The target is a bacterial protein containing an antitoxin VbhA domain. Its binding site is a largely helical surface, with a hydrophobic centre bordered by charged side chains.

Target sequence: MQHDAIPSELPRAPFDLNDFARRAVLAGIHQAVDDPSEMKFRIMLARDCGHLTDTQAREMIVAHKLEAA

Starting nanobody (VHH): DVQLVESGGGLVNPGGSLRLSCAASGRTSGDYVMGWFRQAPGKEREFVVAINRKRYTLDAVSLEGRFTISRDNAKNTVYLQINSLRPEDTAVYYCASLRRRGGGSGTVGRGFKYWGQGTLVTVSS

The two are predicted to dock like this:
Amino acid sequence: MQHDAIPSELPRAPFDLNDFARRAVLAGIHQAVDDPSEMKFRIMLARDCGHLTDTQAREMIVAHKLEAA
Amino acid sequence: DVQLVESGGGLVNPGGSLRLSCAASGRTSGDYVMGWFRQAPGKEREFVVAINRKRYTLDAVSLEGRFTISRDNAKNTVYLQINSLRPEDTAVYYCASLRRRGGGSGTVGRGFKYWGQGTLVTVSS
Repeated sequence: MQHDAIPSELPRAPFDLNDFARRAVLAGIHQAVDDPSEMKFRIMLARDCGHLTDTQAREMIVAHKLEAA
Repeated sequence: DVQLVESGGGLVNPGGSLRLSCAASGRTSGDYVMGWFRQAPGKEREFVVAINRKRYTLDAVSLEGRFTISRDNAKNTVYLQINSLRPEDTAVYYCASLRRRGGGSGTVGRGFKYWGQGTLVTVSS
């Protein structure tokens, strides 16, 4: 039984300690969810810094409908 | 229409620290991103760190947290604190600016339009 939907942007498996830094980056991105241009900036920055892959960044852009931001 | 001038480079010993500055002038009243890049001899220019007007910042994962950017919006200046310097950090360090105009693939390496002349950091080997 699941109490809530898992957001498509967040990792579901926190048991991987190597994922700690990525969780902090994702939290920073979602702090901007109400500001699309800022959110897109943070996603693109995370990709260019090596914290997200190109695919992960693209999936987040599509999921949050940021293509035009 | 923005001019960027870096300063603070020099010769340092391994394990030392250095603080670089980048002063912006001209058309500085926009929503812009400031960043630092570096280019070592014989290598491609690489991204180091960026900061936006809201002071959100993130550094390249390969730099292991040794590089910290800050900005003073009243002075239109950004700073790069470099700690635990290593010989491989020897490079020309460039300040760059990205104007957020939308529509482009405003990425770190492709979206930065304005560049300073660079300041040389040499870490003795």

Numbering is sequential along each chain, without an antibody scheme, and residues belong to the binder unless assigned to the target. Initially, CDR2 supplies much of the interface: Tyr56 and Leu58 cover the surface around target Leu45, while Asn52 and Lys54 engage target Glu38 and Asp35. All structures and outcomes here are computational predictions, unsupported by any measurement.

## Design 1: positions 50, 100 and 108

With tryptophan in place of Ala50, alanine in place of Arg100 and lysine in place of Val108, the design ranks far below the start. It has no reliable pose, so any explanation is inferred. Alanine cannot keep Arg100's salt bridge to target Glu38 or its hydrogen bonds to target Ser37, and the other mutations bring bulk and charge beside target Leu45.

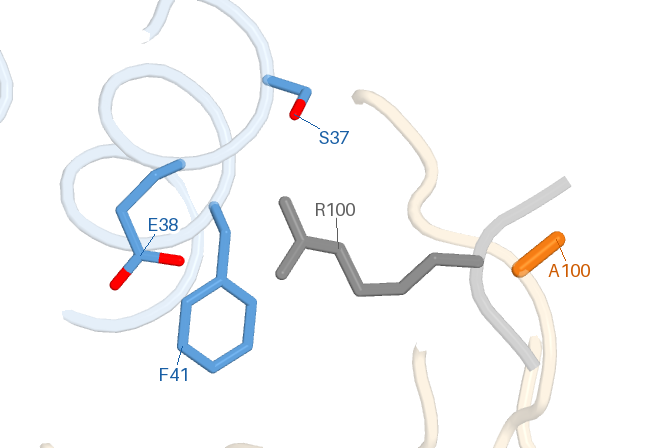
Alanine (orange) in place of Arg100 (gray), laid onto the earlier pose, with target Ser37, Glu38 and Phe41 (blue). Only one of the repeated predictions is pictured each time, with dashes for its possible hydrogen bonds; the text goes by what most predictions agree on, which may be fewer bonds.

## Design 2: positions 56, 58 and 103

Aspartate in place of Tyr56, isoleucine in place of Leu58 and lysine in place of Gly103 send computed binding sharply down. The binder cannot be placed with confidence. Tyr56 normally rests against target Phe41, Arg42 and Leu45, and a short carboxylate probably covers this surface poorly, although its effect is not isolated.

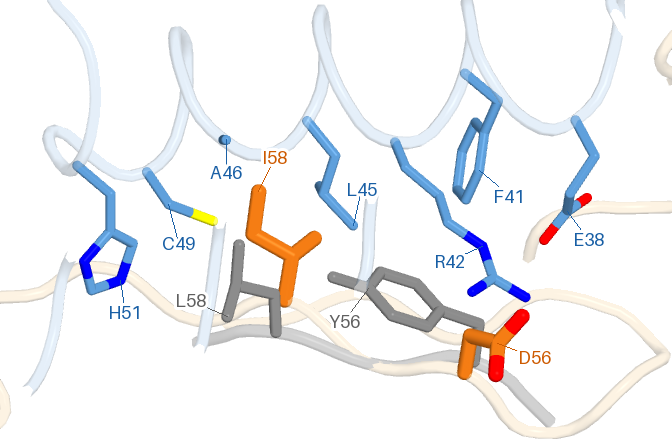
Asp56 and Ile58, laid onto the earlier pose, with target Phe41, Arg42 and Leu45.

## Design 3: position 58

Lysine in place of Leu58 is computed to be unfavorable. The leucine sits among target Val25, Leu45, Ala46 and Cys49, whereas the variant has no dependable pose. Burying a charged amine in this nonpolar patch is likely to be costly.

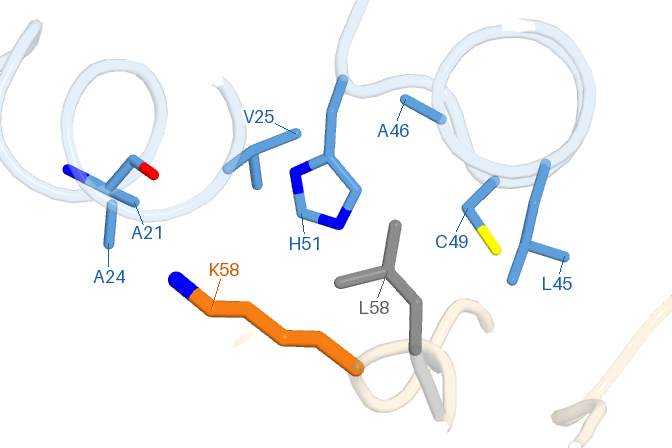
Lysine in place of Leu58, laid onto the earlier pose, with target Val25, Leu45 and Cys49.

## Design 4: position 33

Methionine in place of Val33 ranks lower than the start. This CDR1 valine contacts target Phe41, and the mutation leaves the binding geometry uncertain. Both side chains are hydrophobic, which suggests that methionine's extra length is the difficulty.

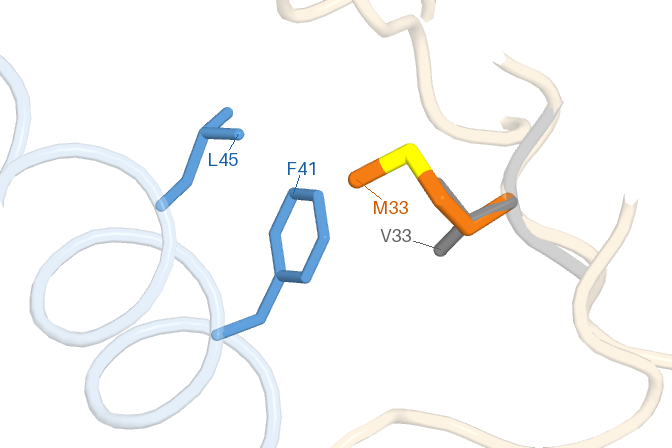
Methionine in place of Val33, laid onto the earlier pose, with target Phe41 and Leu45.

## Design 5: positions 56, 58 and 108

Together, threonine in place of Tyr56, methionine in place of Leu58 and tyrosine in place of Val108 are expected to hurt greatly. No convincing complex emerges. Each original residue touches target Leu45, so reshaping them all may spoil the fit around it.

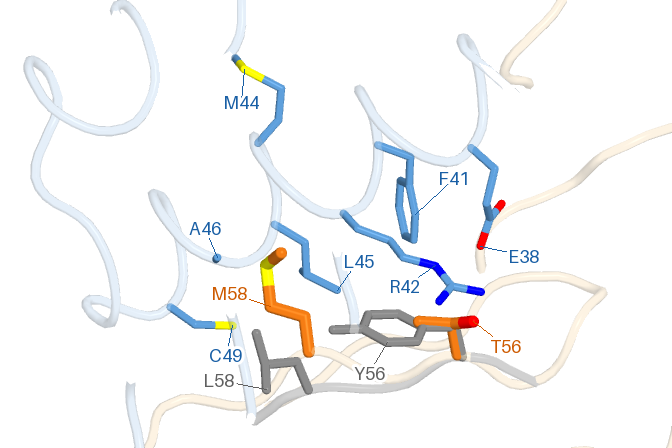
Thr56 and Met58, laid onto the earlier pose, with target Phe41, Leu45 and Cys49.

## Design 6: positions 52, 56 and 58

A design with leucine in place of Asn52, phenylalanine in place of Tyr56 and tyrosine in place of Leu58 ranks much lower. Its pose is unresolved. Leucine cannot reproduce Asn52's hydrogen bond to target Glu38, and tyrosine may crowd the patch that holds Leu58, but the contributions cannot be separated.

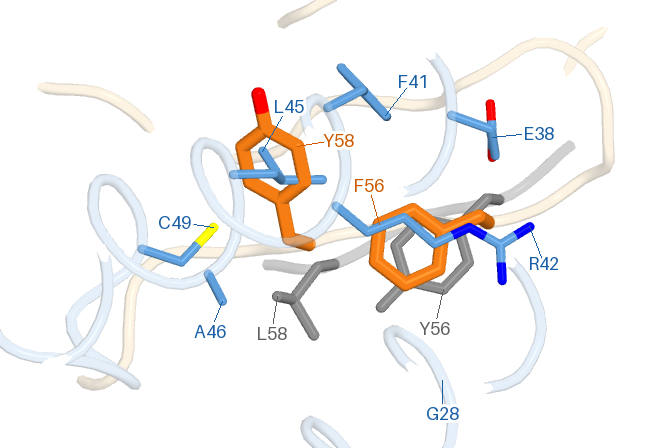
Phe56 and Tyr58, laid onto the earlier pose, with target Phe41, Arg42 and Leu45.

## Design 7: position 50

With glycine in place of Ala50, computed binding goes down. The alanine only grazes target Leu45 and the variant lacks a reliable pose, so contacts explain little. Glycine may loosen the backbone at the base of CDR2.

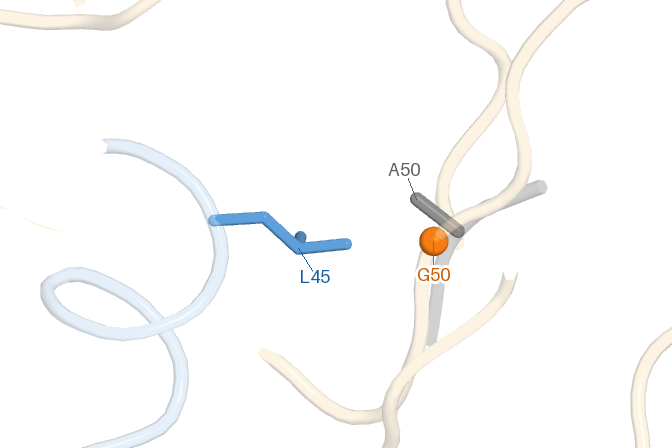
Glycine in place of Ala50, with target Leu45.

## Design 8: position 58

Isoleucine in place of Leu58, now alone, is expected to hurt. No clear binding mode is predicted. Isoleucine is similarly hydrophobic but branches nearer the backbone, so the patch around target Val25 and Leu45 appears sensitive to shape.

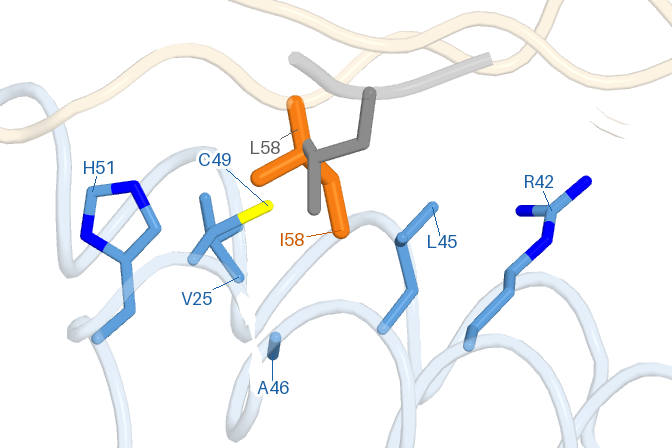
Isoleucine in place of Leu58, with target Val25, Leu45, Ala46 and Cys49.

## Design 9: positions 59, 98 and 110

Asparagine in place of Asp59, tyrosine in place of Leu98 and tryptophan in place of Arg110 raise computed binding, and this design becomes the running best. Neither Leu98 nor Arg110 holds a persistent target contact. In the shifted pose, Tyr98 lies against target Phe41, Met44, Leu45 and Asp48, hydrogen bonding to that aspartate and to the methionine's backbone. Trp110 covers target Lys40 and Met44, while Asn59 keeps the backbone hydrogen bond to target His51.

Elsewhere, Gly106 gains a backbone hydrogen bond to target Lys40, and Val61 loses its bond to target Cys49. The gain plausibly comes from the broad aromatic surfaces now offered by CDR3, though no mutation is isolated.

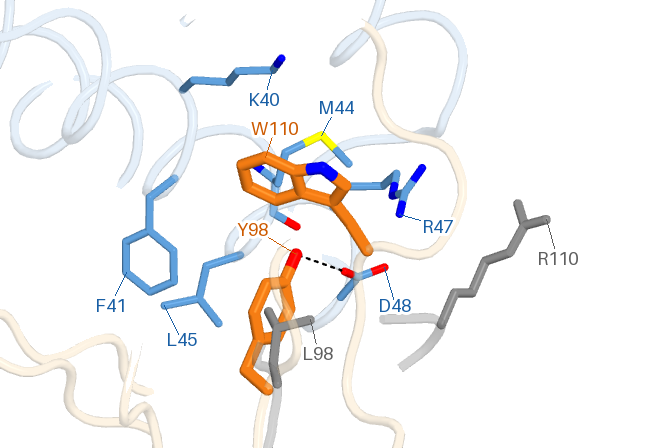
Tyr98 and Trp110, with the old binder laid onto the new pose, and target Lys40, Phe41, Met44 and Asp48.

## Design 10: positions 56, 98 and 100

Leucine in place of Tyr56, phenylalanine in place of Tyr98 and tyrosine in place of Arg100 are computed to be strongly unfavorable. The complex cannot be modelled reliably. Possible causes include removal of the hydroxyl that links Tyr98 to target Asp48, loss of Arg100's hydrogen bond to target Ser37, and altered packing against target Arg42.

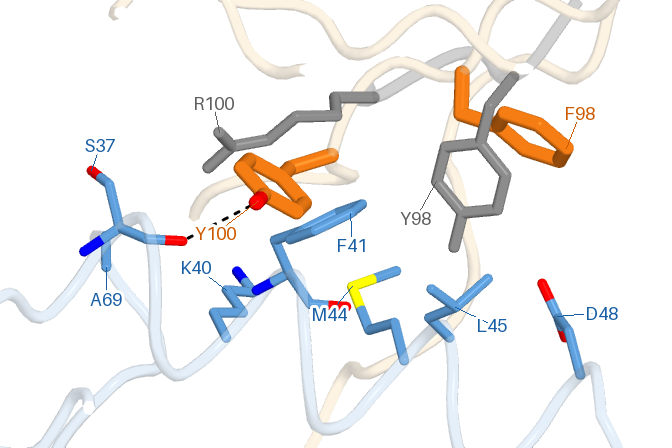
Phe98 and Tyr100, with target Ser37, Met44 and Asp48.

## Design 11: position 58

Introduced into design 9, isoleucine in place of Leu58 ranks lower. It still meets target Leu45, Ala46 and Cys49, but trades target His51 for Val25. Although Thr107 gains hydrogen bonds to target Arg47, Asn52 loses contact with target Phe41 and Arg100 its bond to target Ser37. The cost may therefore be spread across the interface.

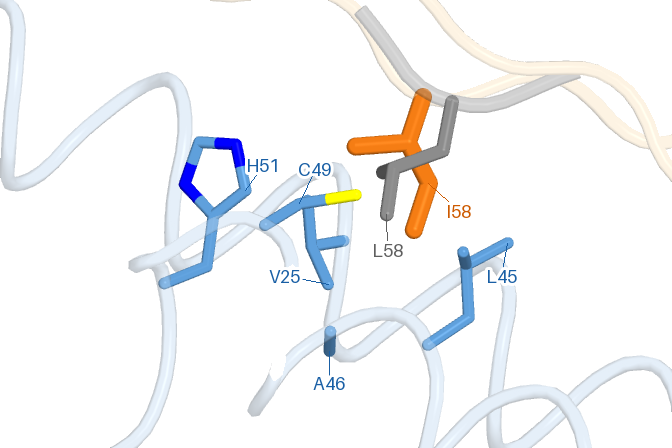
Isoleucine in place of Leu58, with target Val25, Leu45, Cys49 and His51.

## Design 12: positions 98, 107 and 110

With leucine in place of Tyr98, glycine in place of Thr107 and aspartate in place of Trp110, computed binding falls steeply. No trustworthy pose remains. All the replaced side chains touch target Met44, suggesting that covering this methionine is an important role of CDR3.

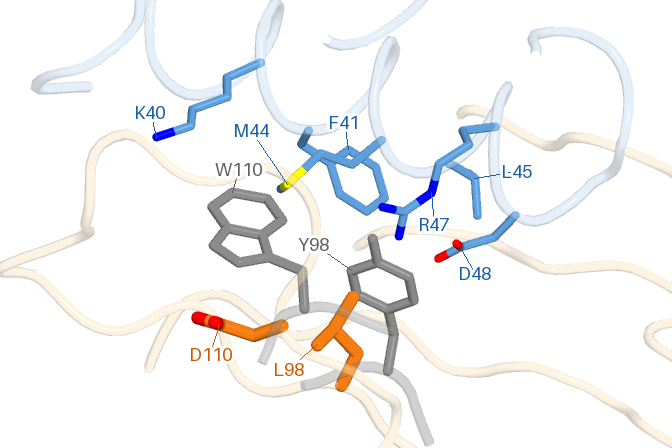
Leu98 and Asp110, with target Lys40, Met44 and Asp48.

## Design 13: position 112

Tyrosine in place of Phe112 ranks higher and is carried forward. The phenylalanine contacts target Leu45, Asp48 and Cys49, yet the tyrosine has no lasting target contact. The pose shifts, bringing framework Phe47 against target Leu45 and Asp48, and Tyr56 against target Phe41. Local contacts do not explain the gain, which may be indirect.

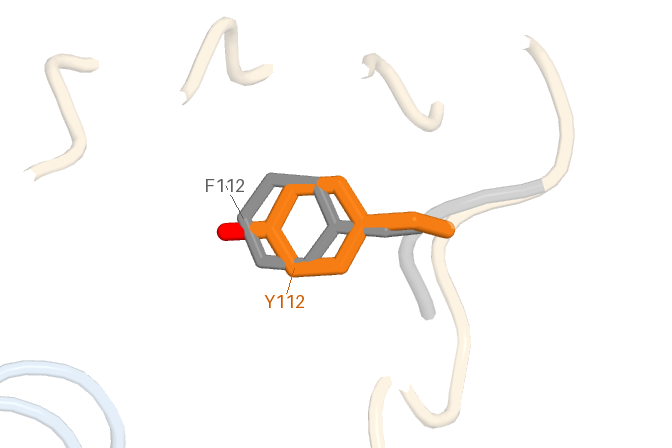
Tyrosine in place of Phe112, with the old binder laid onto the new pose and no target residue near enough to draw.

## Design 14: position 33

Alanine in place of Val33 is expected to help, and it joins the running best. Alanine still touches target Phe41, which gains Tyr32 and Tyr98 as binder partners while losing Tyr56. Tyr32 also forms a hydrogen bond to target Glu38. Together with the methionine result, this suggests that a small residue here leaves room for neighbours to settle around the target's ring.

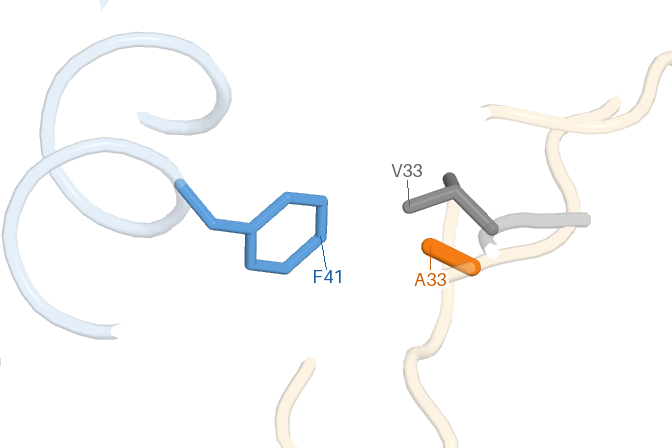
Alanine in place of Val33, with target Phe41.

## Design 15: positions 32, 58 and 110

Combining asparagine in place of Tyr32, isoleucine in place of Leu58 and tyrosine in place of Trp110 gives a far lower rank. The pose moves, and Asn32 lacks the hydrogen bond to target Glu38 and only brushes target Phe41. Tyr110 loses the tryptophan's bond to the backbone of target Ala69. Ile58 extends its contacts to target Cys49 and His51, apparently without offsetting these losses.

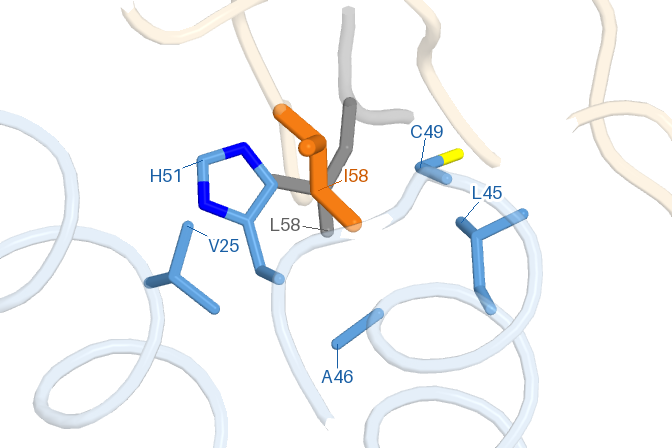
Isoleucine in place of Leu58, with target Val25, Leu45, Cys49 and His51.

## Design 16: positions 56, 58 and 112

Phenylalanine in place of Tyr56, isoleucine in place of Leu58 and phenylalanine in place of Tyr112 are computed to be favorable together, and all are kept. In a shifted pose, Phe56 adds target Val25 and Gly28 to the existing contacts with target Arg42 and Leu45. Ile58 reaches target Cys49 and His51, and the restored Phe112 meets target Asp48 and Cys49, although Tyr32 loses its bond to target Glu38.

Earlier single mutations favor Leu58 and Tyr112, so context seems to matter. Removing the hydroxyl at position 56 may let CDR2 settle in a way that accommodates isoleucine, but no design isolates that change.

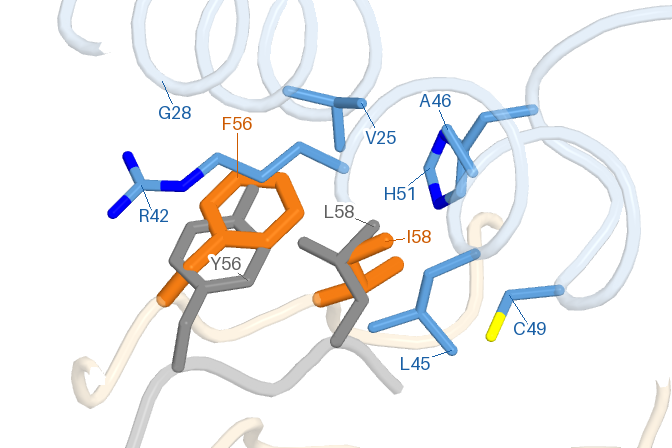
Phe56 and Ile58, with target Val25, Gly28, Arg42, Leu45 and His51.

## Design 17: positions 32, 105 and 111

Threonine in place of Tyr32, histidine in place of Ser105 and serine in place of Gly111 leave computed binding essentially unchanged, and they are not retained. These positions at most skim the target before and after, which probably explains their tolerance.

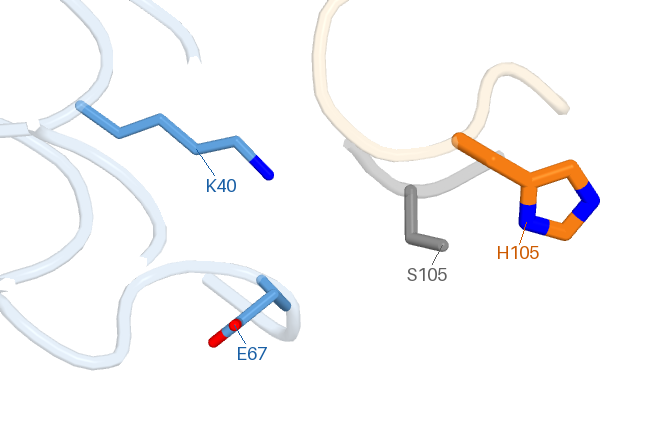
Histidine in place of Ser105, with target Lys40 and Glu67.

## Design 18: position 56

Histidine in place of Phe56 lowers computed binding. It stays against target Gly28 and Arg42 but gives up target Val25 and Leu45, while Ile58 loses target His51. The smaller, more polar ring seems less able to span this hydrophobic surface.

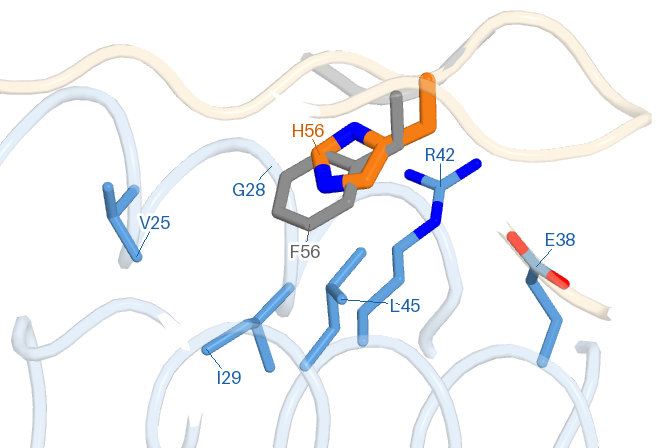
Histidine in place of Phe56, with target Val25, Gly28, Arg42 and Leu45.

## Design 19: positions 56, 106 and 112

With valine in place of Phe56, glutamate in place of Gly106 and isoleucine in place of Phe112, the design ranks far below the running best. Its placement is uncertain. Losing both rings probably reduces packing, and glutamate may disfavor the backbone geometry that lets Gly106 hydrogen bond to target Lys40.

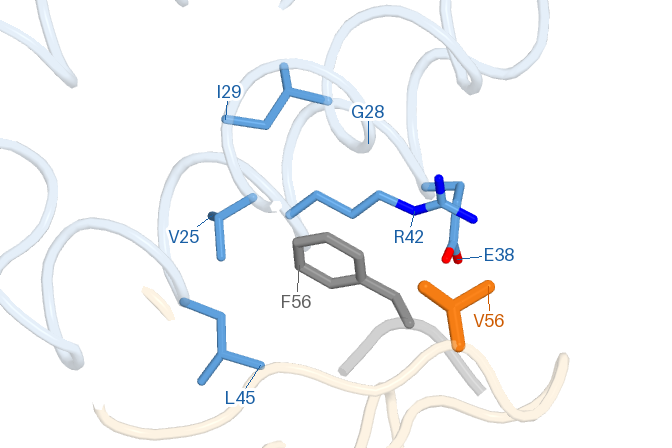
Valine in place of Phe56, with target Val25, Gly28, Arg42 and Leu45.

## The final design and the target's preferences

Design 16 is the best overall, ranking far above the start with a confidently predicted interface. It differs from the starting nanobody by Ala33, Phe56, Ile58, Asn59, Tyr98 and Trp110.

Final sequence: DVQLVESGGGLVNPGGSLRLSCAASGRTSGDYAMGWFRQAPGKEREFVVAINRKRFTINAVSLEGRFTISRDNAKNTVYLQINSLRPEDTAVYYCASYRRRGGGSGTVGWGFKYWGQGTLVTVSS

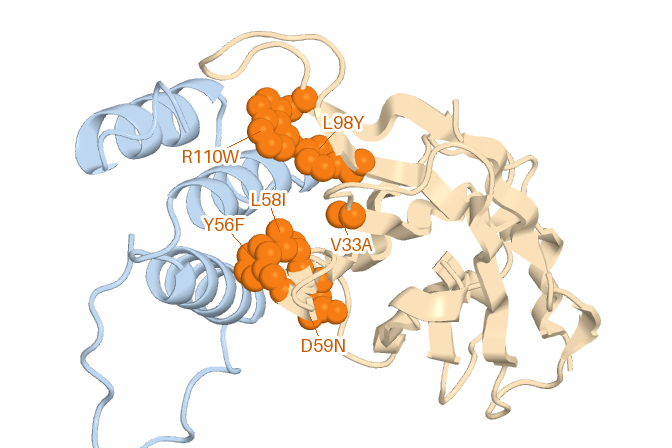
The final complex, with the target pale blue, the binder pale orange and side chains that differ from the start as orange spheres.

The predictions favor broad hydrophobic coverage of target Phe41, Met44 and Leu45. In CDR2, this means phenylalanine at position 56 and a branched aliphatic residue at 58, where leucine is preferred in direct comparisons and isoleucine is retained only in combination. In CDR3, they favor Tyr98, which combines packing with hydrogen bonding, together with Trp110 over target Lys40 and Met44. Position 33 is best kept small, while 112 accepts phenylalanine or tyrosine depending on the pose. At the rim, the favored design keeps Asn52 and Lys54 paired with target Glu38 and Asp35, along with backbone hydrogen bonds at positions 59 and 106.

The predictions disfavor lysine at 58, histidine at 56, a long side chain at 33 and glycine at 50. Less directly, because the evidence comes from combined mutations, they also argue against giving up the aromatic rings at 56, 98, 110 and 112.